Tuning an antibody Fv against Arabidopsis VPS39

The target was vacuolar sorting protein 39 (VPS39) from Arabidopsis thaliana: PARIDAVESYGSKLFAGCYDGSLRIYSPPESSASDPSELHQETYVLEKTVAGFSKKPIVAMEVLASRELLLSLSESIAFHGLPNLETVAVITKAKGANAYSWDDRRGFLCFSRQKRVCVFKHDGGGGFVEVRDYGVPDTVKSISWCGENICLGIKKEYVILNTANGTLSEVFPSGRVAPPLVISLPSGELILGKENIGVFVDQNGKLLQTERICWSEAPTSIVIQNPYAIALLPRRVEVRLLRSPYPLIQTIVLQNIRRLVKSNNAV

The starting Fv, numbered sequentially along each chain, was: VH: QITLKESGPTLVKPTQTLTLTCTVSGFSLSSYYVHWIRQPPGKALEWLGVIWSGGSTRYNAAFMSRLTITKDNSKNQVVLTMNNMDPVDTATYYCARDYYDWPGYYYYFDYWGQGTLVTVSS VL: DIQMTQSPSSLSASVGDRVTITCKASQDIDNYVAWYQQKPGKAPKLLIYDASNLETGVPDRFSGSGYGTDFTFTISSLQPEDIATYFCQQYDNLPLTFGQGTKLEIK

Predicted structure:
């Protein structure tokens, strides 16, 4: 009965990162390809448990398919080779990091720890090299690349960190209730959370469009799976088309964390 | 013509449940937050709660155990239900529209209803 | 909860006078303050938002200033139609809270 805090897919498999630090791997049942009947529920089967994958809860994961790496956030940030899960790198300076963003095009990692934002670059040989370290005025609540700069949710506002010179430019205040949430679009533009709405801005934090995406609650996370935006809400998942007027496609009611995490990945 | 109008009983006995309806016009409940605020005679305004455009609610903790706000977007109605009324709940009750502009909601009010006095007595 | 302490509680002034009302917040609320006018028997009307910005259609004799914890509302030249109760509201955090009001009378 391990609590699942992070889920990612790799090919046909699902990876589940657990509170106890274990990594669980699920596969579709063997008969799924040969049985067209909808009478069968397509229940993933636990294939393997990697006990002790990390010493602390795995709070986030990302499959970097083009690089055959699994990125995980627990006590620190670690990279494991796929499919065998051998340790490739552990970013020692990321001990205690609370958030990260990966720029796959450039091989850049940024993360926040306390009042710092740090940038590392993948050197192509499985190693990572520190590029820059920036001070920020408060603890970072949300972080995402926006082009070659970094958008941060700090306290109750959004700012953009210019990575060339370390300056912060104000965008706008976040919500009074919900903490900041920064989401990068494949285009490099951003969705910034403000209570239950998502506000679209360009890479400089300027108004991109007047239409907002509106959820029933304030999302705690949003995943972009073109053409869909998938929002995790307190008791449900809402899936909307990422195209004006952002119609609601599906609502998945949450009964426990394991089912929630599986439902998010099935989209 | 943006308007909000409160309607419901003006006299309620102690322990009874108050139900007030805010009927809005000139804007969509699917786009705007609506708040309930009350003003006891001679006292400061008290914020009761808000219903967000998406339907979720936030309540003042002091009233949370007996307060429910619901809405029907198609009927342009926001409903306040307050259980177990007491004479200290005597007040003028207002609904008010949250200001909405770039980049979103601000938690101050550009339009208020006229208000309805509710007296709680035996 | 953020307490908004408003002073004075009442004020009597002559037409043409400069009137000043203050609100003090129990904690730093940046500029997240609105000011309202409420005439007898009527709903409140928004005058000032973000501490200093004048709402559309509000006469420019009304103004506001302040940042952090101390906020000031001013009527530069009092008019007879300004008889009302004035109050501040913070919107930095929930629950939203209001000053107790200043009753303004013409003398």
């Amino acid at each position: 009965p391990a609590r699942i805090d992070a889920v990612e897919s790799y090919g046909s498999k699902l990876f589940a990162g657990c509170y106890d630090g274990s990594l669980r791997i699920y596969s579709p049942p063997e008969s799924s390809a040969s049985d067209p009947s909808e009478l069968h529920q397509e229940t993933y089967v636990l294939e393997k448990t990697v006990a002790g994958f990390s010493k602390k809860p795995i709070v986030a994961m990302e499959v970097l398919a083009s690089r055959e790496l699994l990125l995980s956030l627990s006590e620190s940030i670690a990279f494991h080779g796929l499919p065998n899960l051998e340790t490739v790198a552990v970013i020692t300076k990321a001990k205690g990091a609370n958030a990260y963003s990966w720029d796959d095009r450039r091989g850049f990692l940024c993360f926040s720890r306390q009042k710092r934002v740090c940038v590392f670059k993948h050197d192509g040989g499985g190693g990572f090299v520190e590029v820059r370290d920036y001070g920020v005025p408060d603890t970072v609540k949300s972080i995402s690349w926006c082009g070659e700069n970094i958008c941060l949710g700090i306290k109750k506002e959004y700012v953009i960190l210019n990575t060339a010179n370390g300056t912060l430019s104000e965008v706008f205040p976040s919500g009074r209730v919900a903490p900041p949430l920064v989401i990068s679009l494949p285009s490099g533009e951003l969705i910034l959370g403000k209570e239950n709405i998502g506000v679209f801005v360009d890479q400089n934090g300027k108004l991109l469009q007047t239409e907002r995406i509106c959820w029933s609650e304030a999302p705690t996370s949003i995943v972009i799976q073109n053409p869909y935006a998938i929002a995790l809400l307190p008791r449900r998942v809402e899936v909307r088309l990422l195209r004006s007027p952002y119609p609601l496609i599906q609502t998945i009611v949450l009964q426990n964390i394991r089912r929630l995490v599986k439902s998010n990945n099935a989209v | 013509q943006i308007t909000l109008k409160e309607s419901g009983p003006t006299l309620v006995k102690p322990t009874q449940t108050l139900t007030l309806t805010c009927t809005v016009s000139g804007f969509s409940l699917s786009s705007y937050y609506v708040h309930w605020i009350r003003q006891p005679p001679g006292k400061a305004l008290e914020w009761l709660g808000v219903i967000w455009s998406g339907g979720s609610t936030r309540y003042n903790a002091a009233f949370m155990s007996r307060l429910t706000i619901t809405k029907d977007n198609s009927k342009n109605q926001v409903v306040l239900t307050m259980n177990n009324m007491d004479p200290v709940d005597t007040a003028t009750y207002y609904c008010a529209r949250d200001y909405y502009d770039w980049p979103g909601y601000y938690y101050y009010f550009d339009y208020w209803g006229q208000g309805t006095l509710v007296t709680v007595s035996s | 909860d953020i307490q908004m302490t408003q002073s004075p509680s009442s004020l009597s002034a002559s037409v043409g006078d400069r009137v000043t009302i203050t609100c003090k917040a129990s904690q730093d609320i940046d500029n997240y303050v609105a000011w309202y006018q409420q005439k007898p028997g009527k709903a409140p009307k928004l005058l000032i938002y973000d501490a200093s910005n004048l709402e559309t259609g509000v006469p420019d004799r009304f103004s506001g200033s302040g940042y952090g914890t101390d906020f000031t509302f001013t009527i530069s030249s009092l008019q007879p139609e300004d008889i009302a109760t004035y109050f501040c509201q913070q919107y930095d955090n929930l629950p939203l809270t209001f000053g107790q009001g200043t009753k303004l009378e013409i003398k």

Every structure and every verdict on binding here came from computation, and none was measured.

The first trial paired the heavy-chain swaps H:W52V and H:W102K. H:Trp52 had rested against Val177, Glu195, Asn196 and Ala218 (target residues carry no prefix), and H:Trp102 against Phe172 and Leu207. The variant ranked far lower than the start and had no reliable placement on the target. Removing two broad aromatic surfaces probably cost too much packing, though neither swap was tested alone.

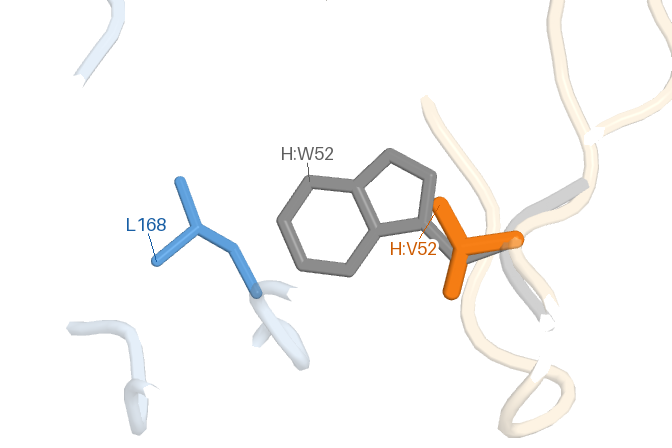
H:W52V near target Leu168, with the old binder overlaid on the new pose; old side chains are gray, new ones orange and target residues blue. Each close-up shows one of several predicted models, with close polar atoms joined by dashes; the text follows the consensus of the predictions, so the two can differ.

The second trial combined H:G54H with the light-chain swap L:N93Q. H:Gly54 had grazed Asn196, Trp215 and Ser216, while L:Asn93 had brushed Lys156 and Arg176. The pair was predicted to impair binding severely. No dependable complex emerged, and such faint contacts did not explain why, although histidine may have fitted poorly where glycine allowed a tight turn.

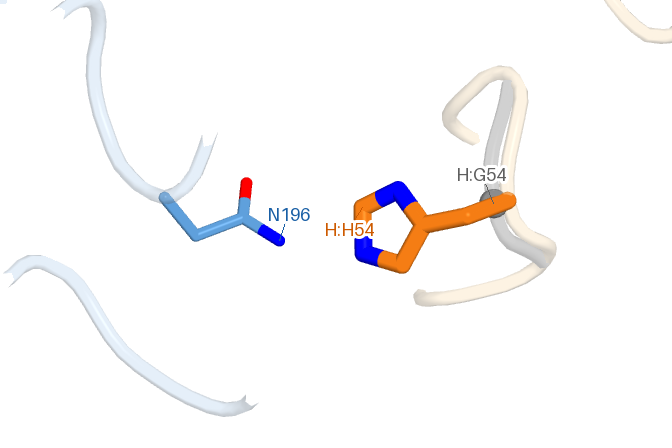
H:G54H near target Asn196, with the old binder overlaid on the new pose.

Next came H:S31D and H:Y105T. H:Ser31 had made no lasting contact, and H:Tyr105, in CDR-H3, had leaned on Ile197. This design ranked slightly higher and became the running best. H:Asp31 stayed unengaged and H:Thr105 only skimmed Lys194 and Glu195, but H:Tyr100 now reached Ile197 and L:Asn93 hydrogen-bonded to Lys156. A smaller residue at H:105 may have let the loop settle differently.

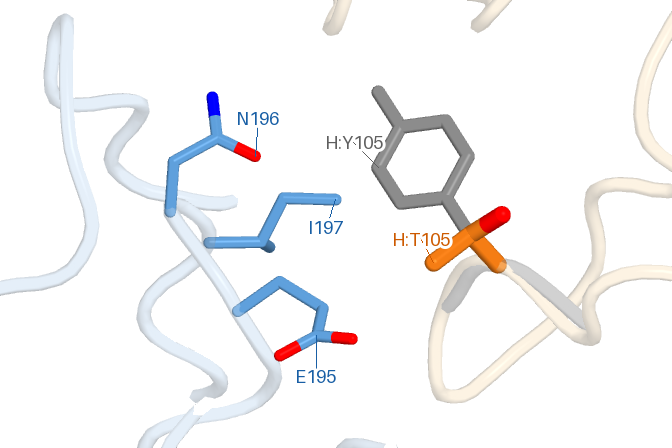
H:Y105T with target Glu195, Asn196 and Ile197.

The fourth trial made one swap, H:R58T, where the CDR-H2 arginine had formed a salt bridge with Glu217. It ranked far below the running best, with no trustworthy pose. Short, neutral threonine could not replace that bridge, which suggested that arginine's reach and charge mattered.

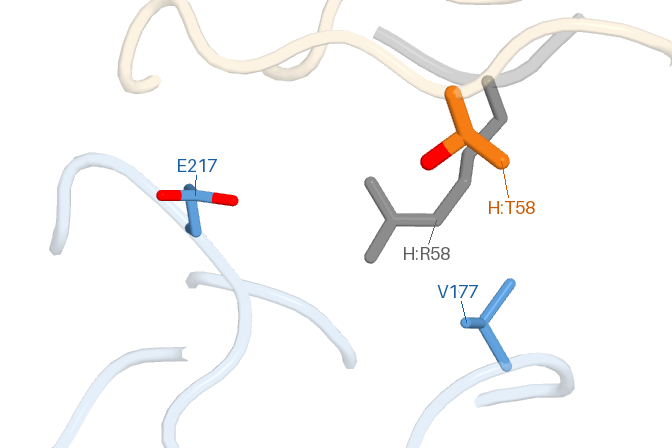
H:R58T with target Val177 and Glu217.

The fifth trial altered CDR-L3 through L:Y91Q, L:N93A and L:L94M. L:Tyr91 had brushed Arg176, L:Asn93 had hydrogen-bonded to Lys156, and L:Leu94 had sat against Val177. Together the swaps were predicted to impair binding greatly. The pose became uncertain, perhaps because a polar contact and a hydrophobic fit were disturbed at once.

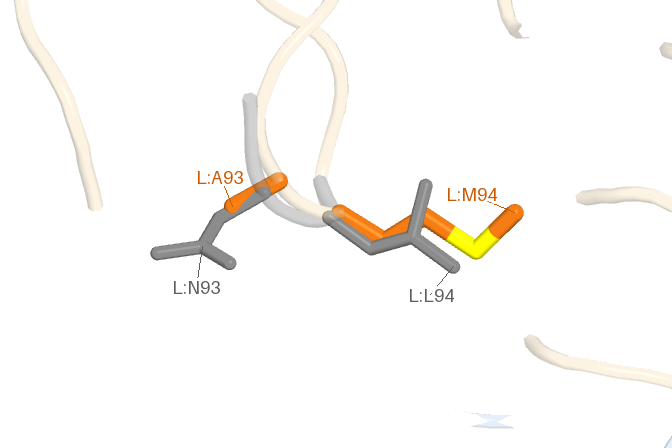
L:N93A and L:L94M, with the old binder overlaid on the new pose and no target residue near enough to draw.

The sixth trial brought H:D31S, H:T105I and H:Y106E. Of the old residues, only H:Thr105 had met the target, lightly, at Lys194 and Glu195. The set was predicted to improve binding and became the running best. H:Ile105 nestled against Lys194 and Ile197, H:Glu106 formed a salt bridge with Lys194, and H:Ser31 stayed free. Elsewhere, H:Tyr33 gained packing against Asn196, while H:Tyr100 lost Ile197 and its hydrogen bond to Arg212, and H:Pro103 left Val199. The new hydrophobic and charge pairing around Lys194 probably outweighed those losses.

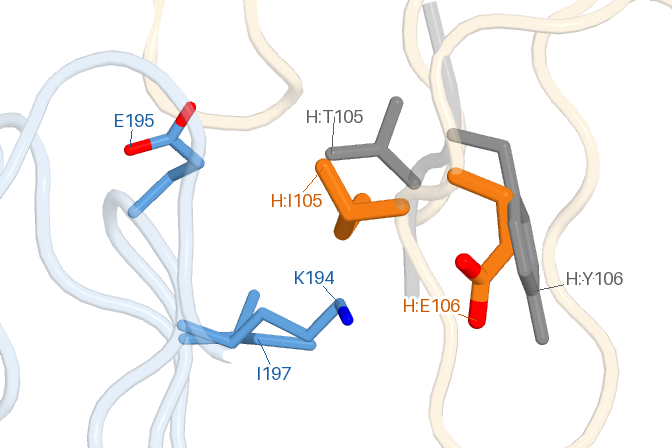
H:T105I and H:Y106E with target Lys194, Glu195 and Ile197.

The seventh trial combined H:Y100D, H:W102L, H:G104D, H:Y107Q and L:Y32F. H:Tyr100 had lain against Arg212, H:Trp102 against Phe172 and Leu207, and L:Tyr32 against Pro173 and Arg176. H:Gly104 had grazed Lys194 and Arg212, while H:Tyr107 had contacted Arg176 and hydrogen-bonded to Glu195. The result ranked far lower and could not be placed reliably. Stripping three aromatic side chains from CDR-H3 was a plausible cause, but no single swap could be blamed.

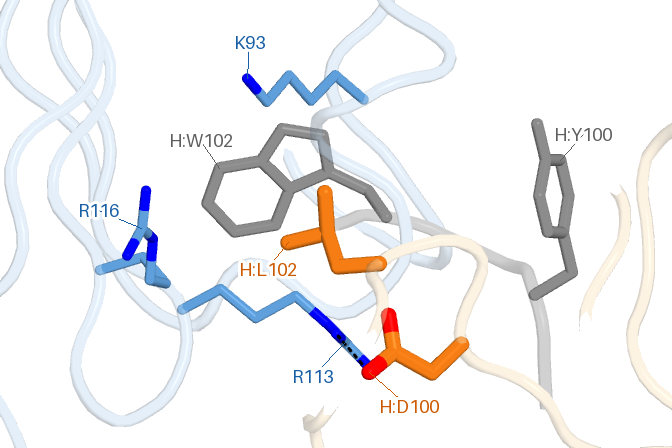
H:W102L and H:Y100D near target Lys93, Arg113 and Arg116, with the old binder overlaid on the new pose.

In the eighth trial the swaps were H:P103R, H:I105L, H:E106Q, L:Y91D and L:D92Y. H:Pro103 had fitted against Phe172 and Lys194, its backbone bonded to Arg212. H:Ile105 had touched Lys194 and Ile197, and H:Glu106 had paired with Lys194. L:Tyr91 had skimmed Arg176, and the L:Asp92 backbone had bonded to Lys156. This combination was predicted to impair binding sharply, and it gave no credible pose. Among several possible causes, an arginine beside Lys194 and Arg212 may have been repelled.

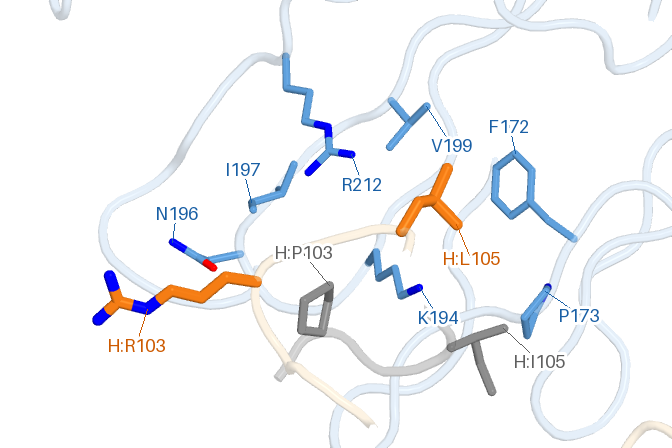
H:P103R and H:I105L near target Phe172, Lys194, Ile197 and Arg212, with the old binder overlaid on the new pose.

The ninth trial introduced H:S31N, H:I105V, H:E106Y, L:E55Q and L:N93D. H:Ser31 and L:Glu55 had lacked steady partners, H:Ile105 had touched Lys194 and Ile197, H:Glu106 had bridged to Lys194, and L:Asn93 had bonded to Lys156. Ranking slightly higher, this design became the running best. H:Val105 kept both packing partners, and backbone hydrogen bonds now joined H:Gly104 and H:Val105 to Lys194, and H:Asn31 to Arg212. H:Trp102 gained Thr210 and H:Pro103 regained Val199. H:Tyr106 and L:Gln55 were unengaged, L:Asp93 only brushed Lys156 and Arg176, and H:Tyr33 and H:Tyr100 lost packing against Asn196 and Arg212, respectively. Closer seating of CDR-H3 may have made up for the missing salt bridge.

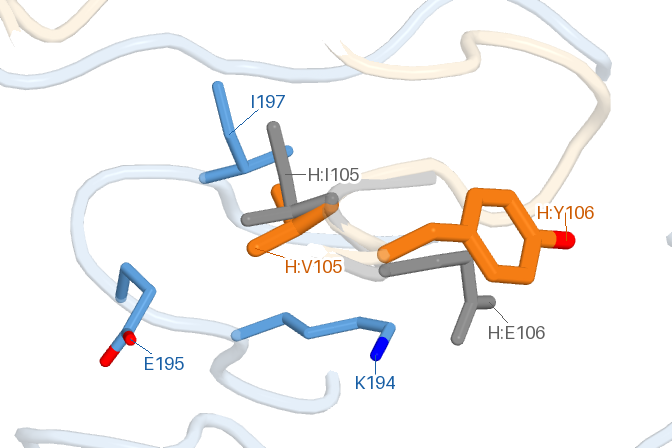
H:I105V and H:E106Y with target Lys194, Glu195 and Ile197.

The tenth trial tested H:N31D and L:D50E. H:Asn31 had held Arg212 through its backbone, whereas L:Asp50 had no regular partner. Predicted binding was essentially unchanged, so the running best stood. H:Asp31 kept the bond, probably because it did not involve the side chain, and L:Tyr32 gained a hydrogen bond to Glu157.

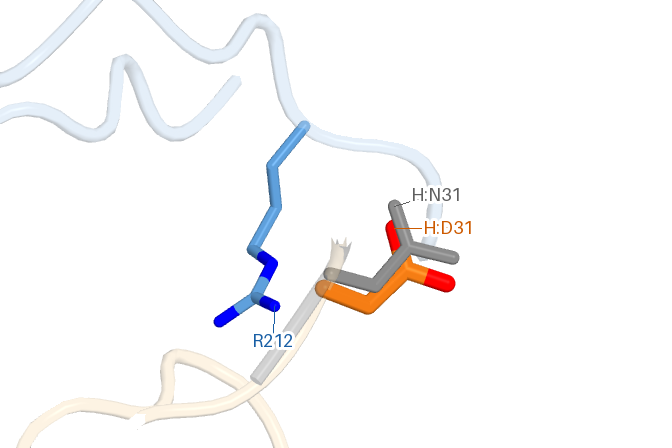
H:N31D with target Arg212.

The eleventh trial, H:D101E, lengthened a CDR-H3 residue that had no persistent target contact. It ranked about level and was not carried forward. H:Glu101 was equally unengaged, which likely explained the tolerance. L:Tyr32 gained a bond to Glu157, while H:Gly104 lost its bond to Lys194.

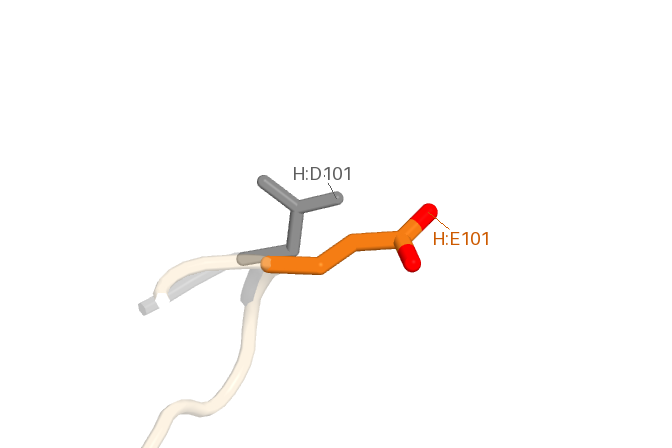
H:D101E, with no target residue near enough to draw.

The twelfth trial joined H:S56R, H:P103Y and L:D92W. H:Ser56 had rested on Glu217, and H:Pro103 on Phe172, Lys194 and Val199, with a backbone bond to Arg212. L:Asp92 had made a salt bridge with Arg176 and a backbone bond to Lys156. The variant ranked far lower. H:Arg56 bridged to Glu217 but approached the like-charged Arg235, and L:Trp92 lay against Lys156 without the Arg176 bridge. H:Tyr103 contacted Phe172, Leu207 and Lys194, while H:Trp102 lost Phe172 and Val199 and H:Asn31 lost Arg212. The new ring may have displaced the tryptophan, compounding the electrostatic costs.

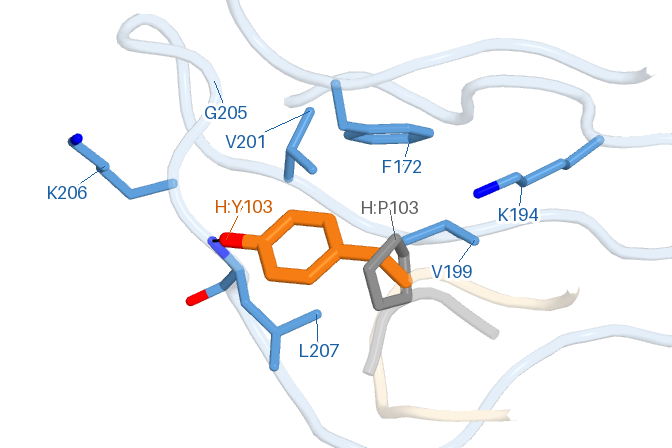
H:P103Y with target Phe172, Lys194, Val199 and Leu207 among the residues drawn.

The thirteenth trial applied H:W102Q and H:P103F. H:Trp102 had covered Phe172, Val199, Val201, Lys206, Leu207 and Thr210, beside H:Pro103 on Phe172, Lys194 and Val199. These swaps were predicted to impair binding. H:Gln102 packed only against Leu207 and bonded to Arg212 through its backbone, while H:Phe103 met Phe172 and Leu207 and bonded likewise to Lys194. H:Tyr100 regained Ile197 and Arg212, but H:Asn31 and H:Gly104 lost their backbone bonds. A ring at H:103 apparently could not stand in for the tryptophan and proline together.

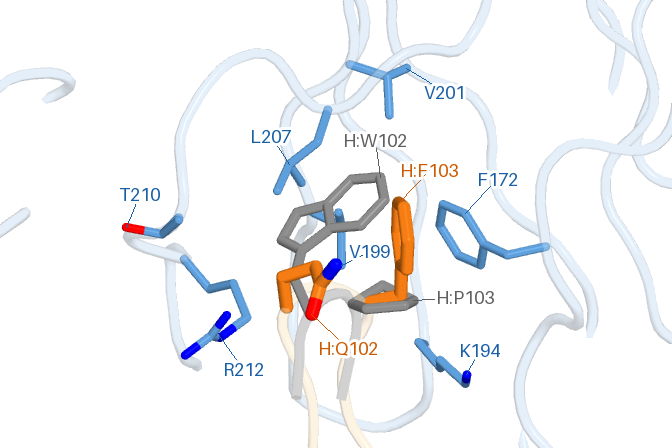
H:W102Q and H:P103F with target residues including Phe172, Val199, Leu207 and Arg212.

The fourteenth trial paired H:N31S with H:S53T. The H:Asn31 backbone had bonded to Arg212, and H:Ser53 had hydrogen-bonded to Asn196. The ranking hardly moved, and the running best was retained. Both bonds survived, probably because the backbone and a hydroxyl were still available. Added contacts, including H:Thr53 against Ile197, brought no evident gain.

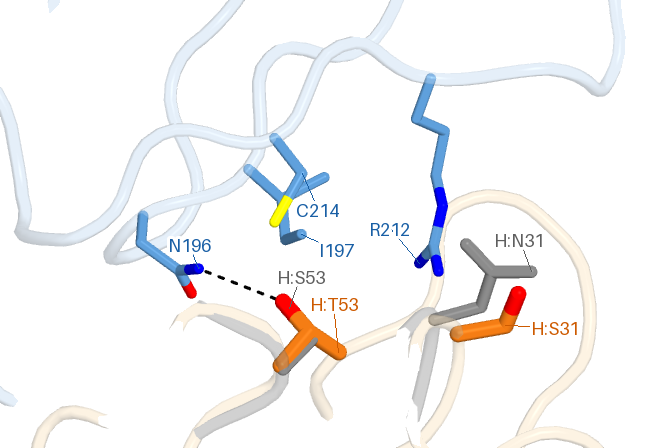
H:S53T and H:N31S with target Asn196, Ile197, Arg212 and Cys214.

The overall best came from the ninth trial and ranked far higher than the start, from which it differed by H:S31N, H:Y105V, L:E55Q and L:N93D: VH: QITLKESGPTLVKPTQTLTLTCTVSGFSLSNYYVHWIRQPPGKALEWLGVIWSGGSTRYNAAFMSRLTITKDNSKNQVVLTMNNMDPVDTATYYCARDYYDWPGVYYYFDYWGQGTLVTVSS VL: DIQMTQSPSSLSASVGDRVTITCKASQDIDNYVAWYQQKPGKAPKLLIYDASNLQTGVPDRFSGSGYGTDFTFTISSLQPEDIATYFCQQYDDLPLTFGQGTKLEIK

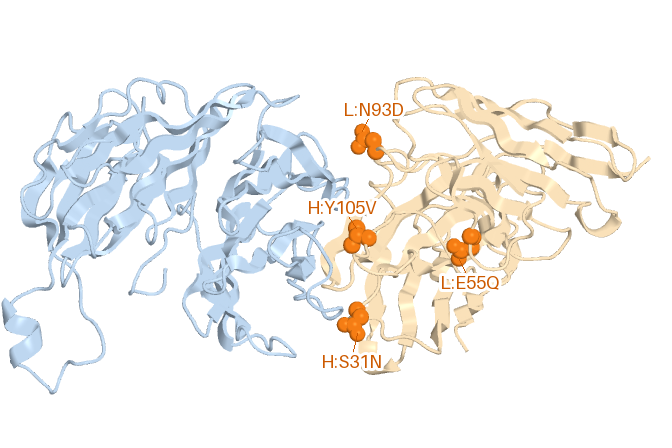
The final complex, with the target pale blue, the binder pale orange and side chains that differ from the start as orange spheres.

The predictions favored a large aromatic at H:102 and a compact proline at H:103 over the target's hydrophobic patch around Phe172, Val199 and Leu207. Next to them, the higher-ranked designs kept H:Gly104 and set a branched hydrophobic residue, valine or isoleucine, at H:105 against Lys194 and Ile197. H:Arg58 opposite Glu217 had the most direct support, from a single swap. The best design also kept aromatics at H:52, H:107 and L:32 along Arg176, Val177 and Glu195, hydroxyl-bearing residues at H:33 and H:53 for Asn196, an acid at L:92 for Arg176, and leucine at L:94 for Val177. Conservative swaps were tolerated at H:31, H:53, H:101 and L:50. Mostly on the evidence of combined swaps, the predictions disfavored losing either interface tryptophan, enlarging H:Gly54 or H:Pro103, removing the salt bridges at H:58 or L:92, and placing positive charge beside the target's lysines and arginines.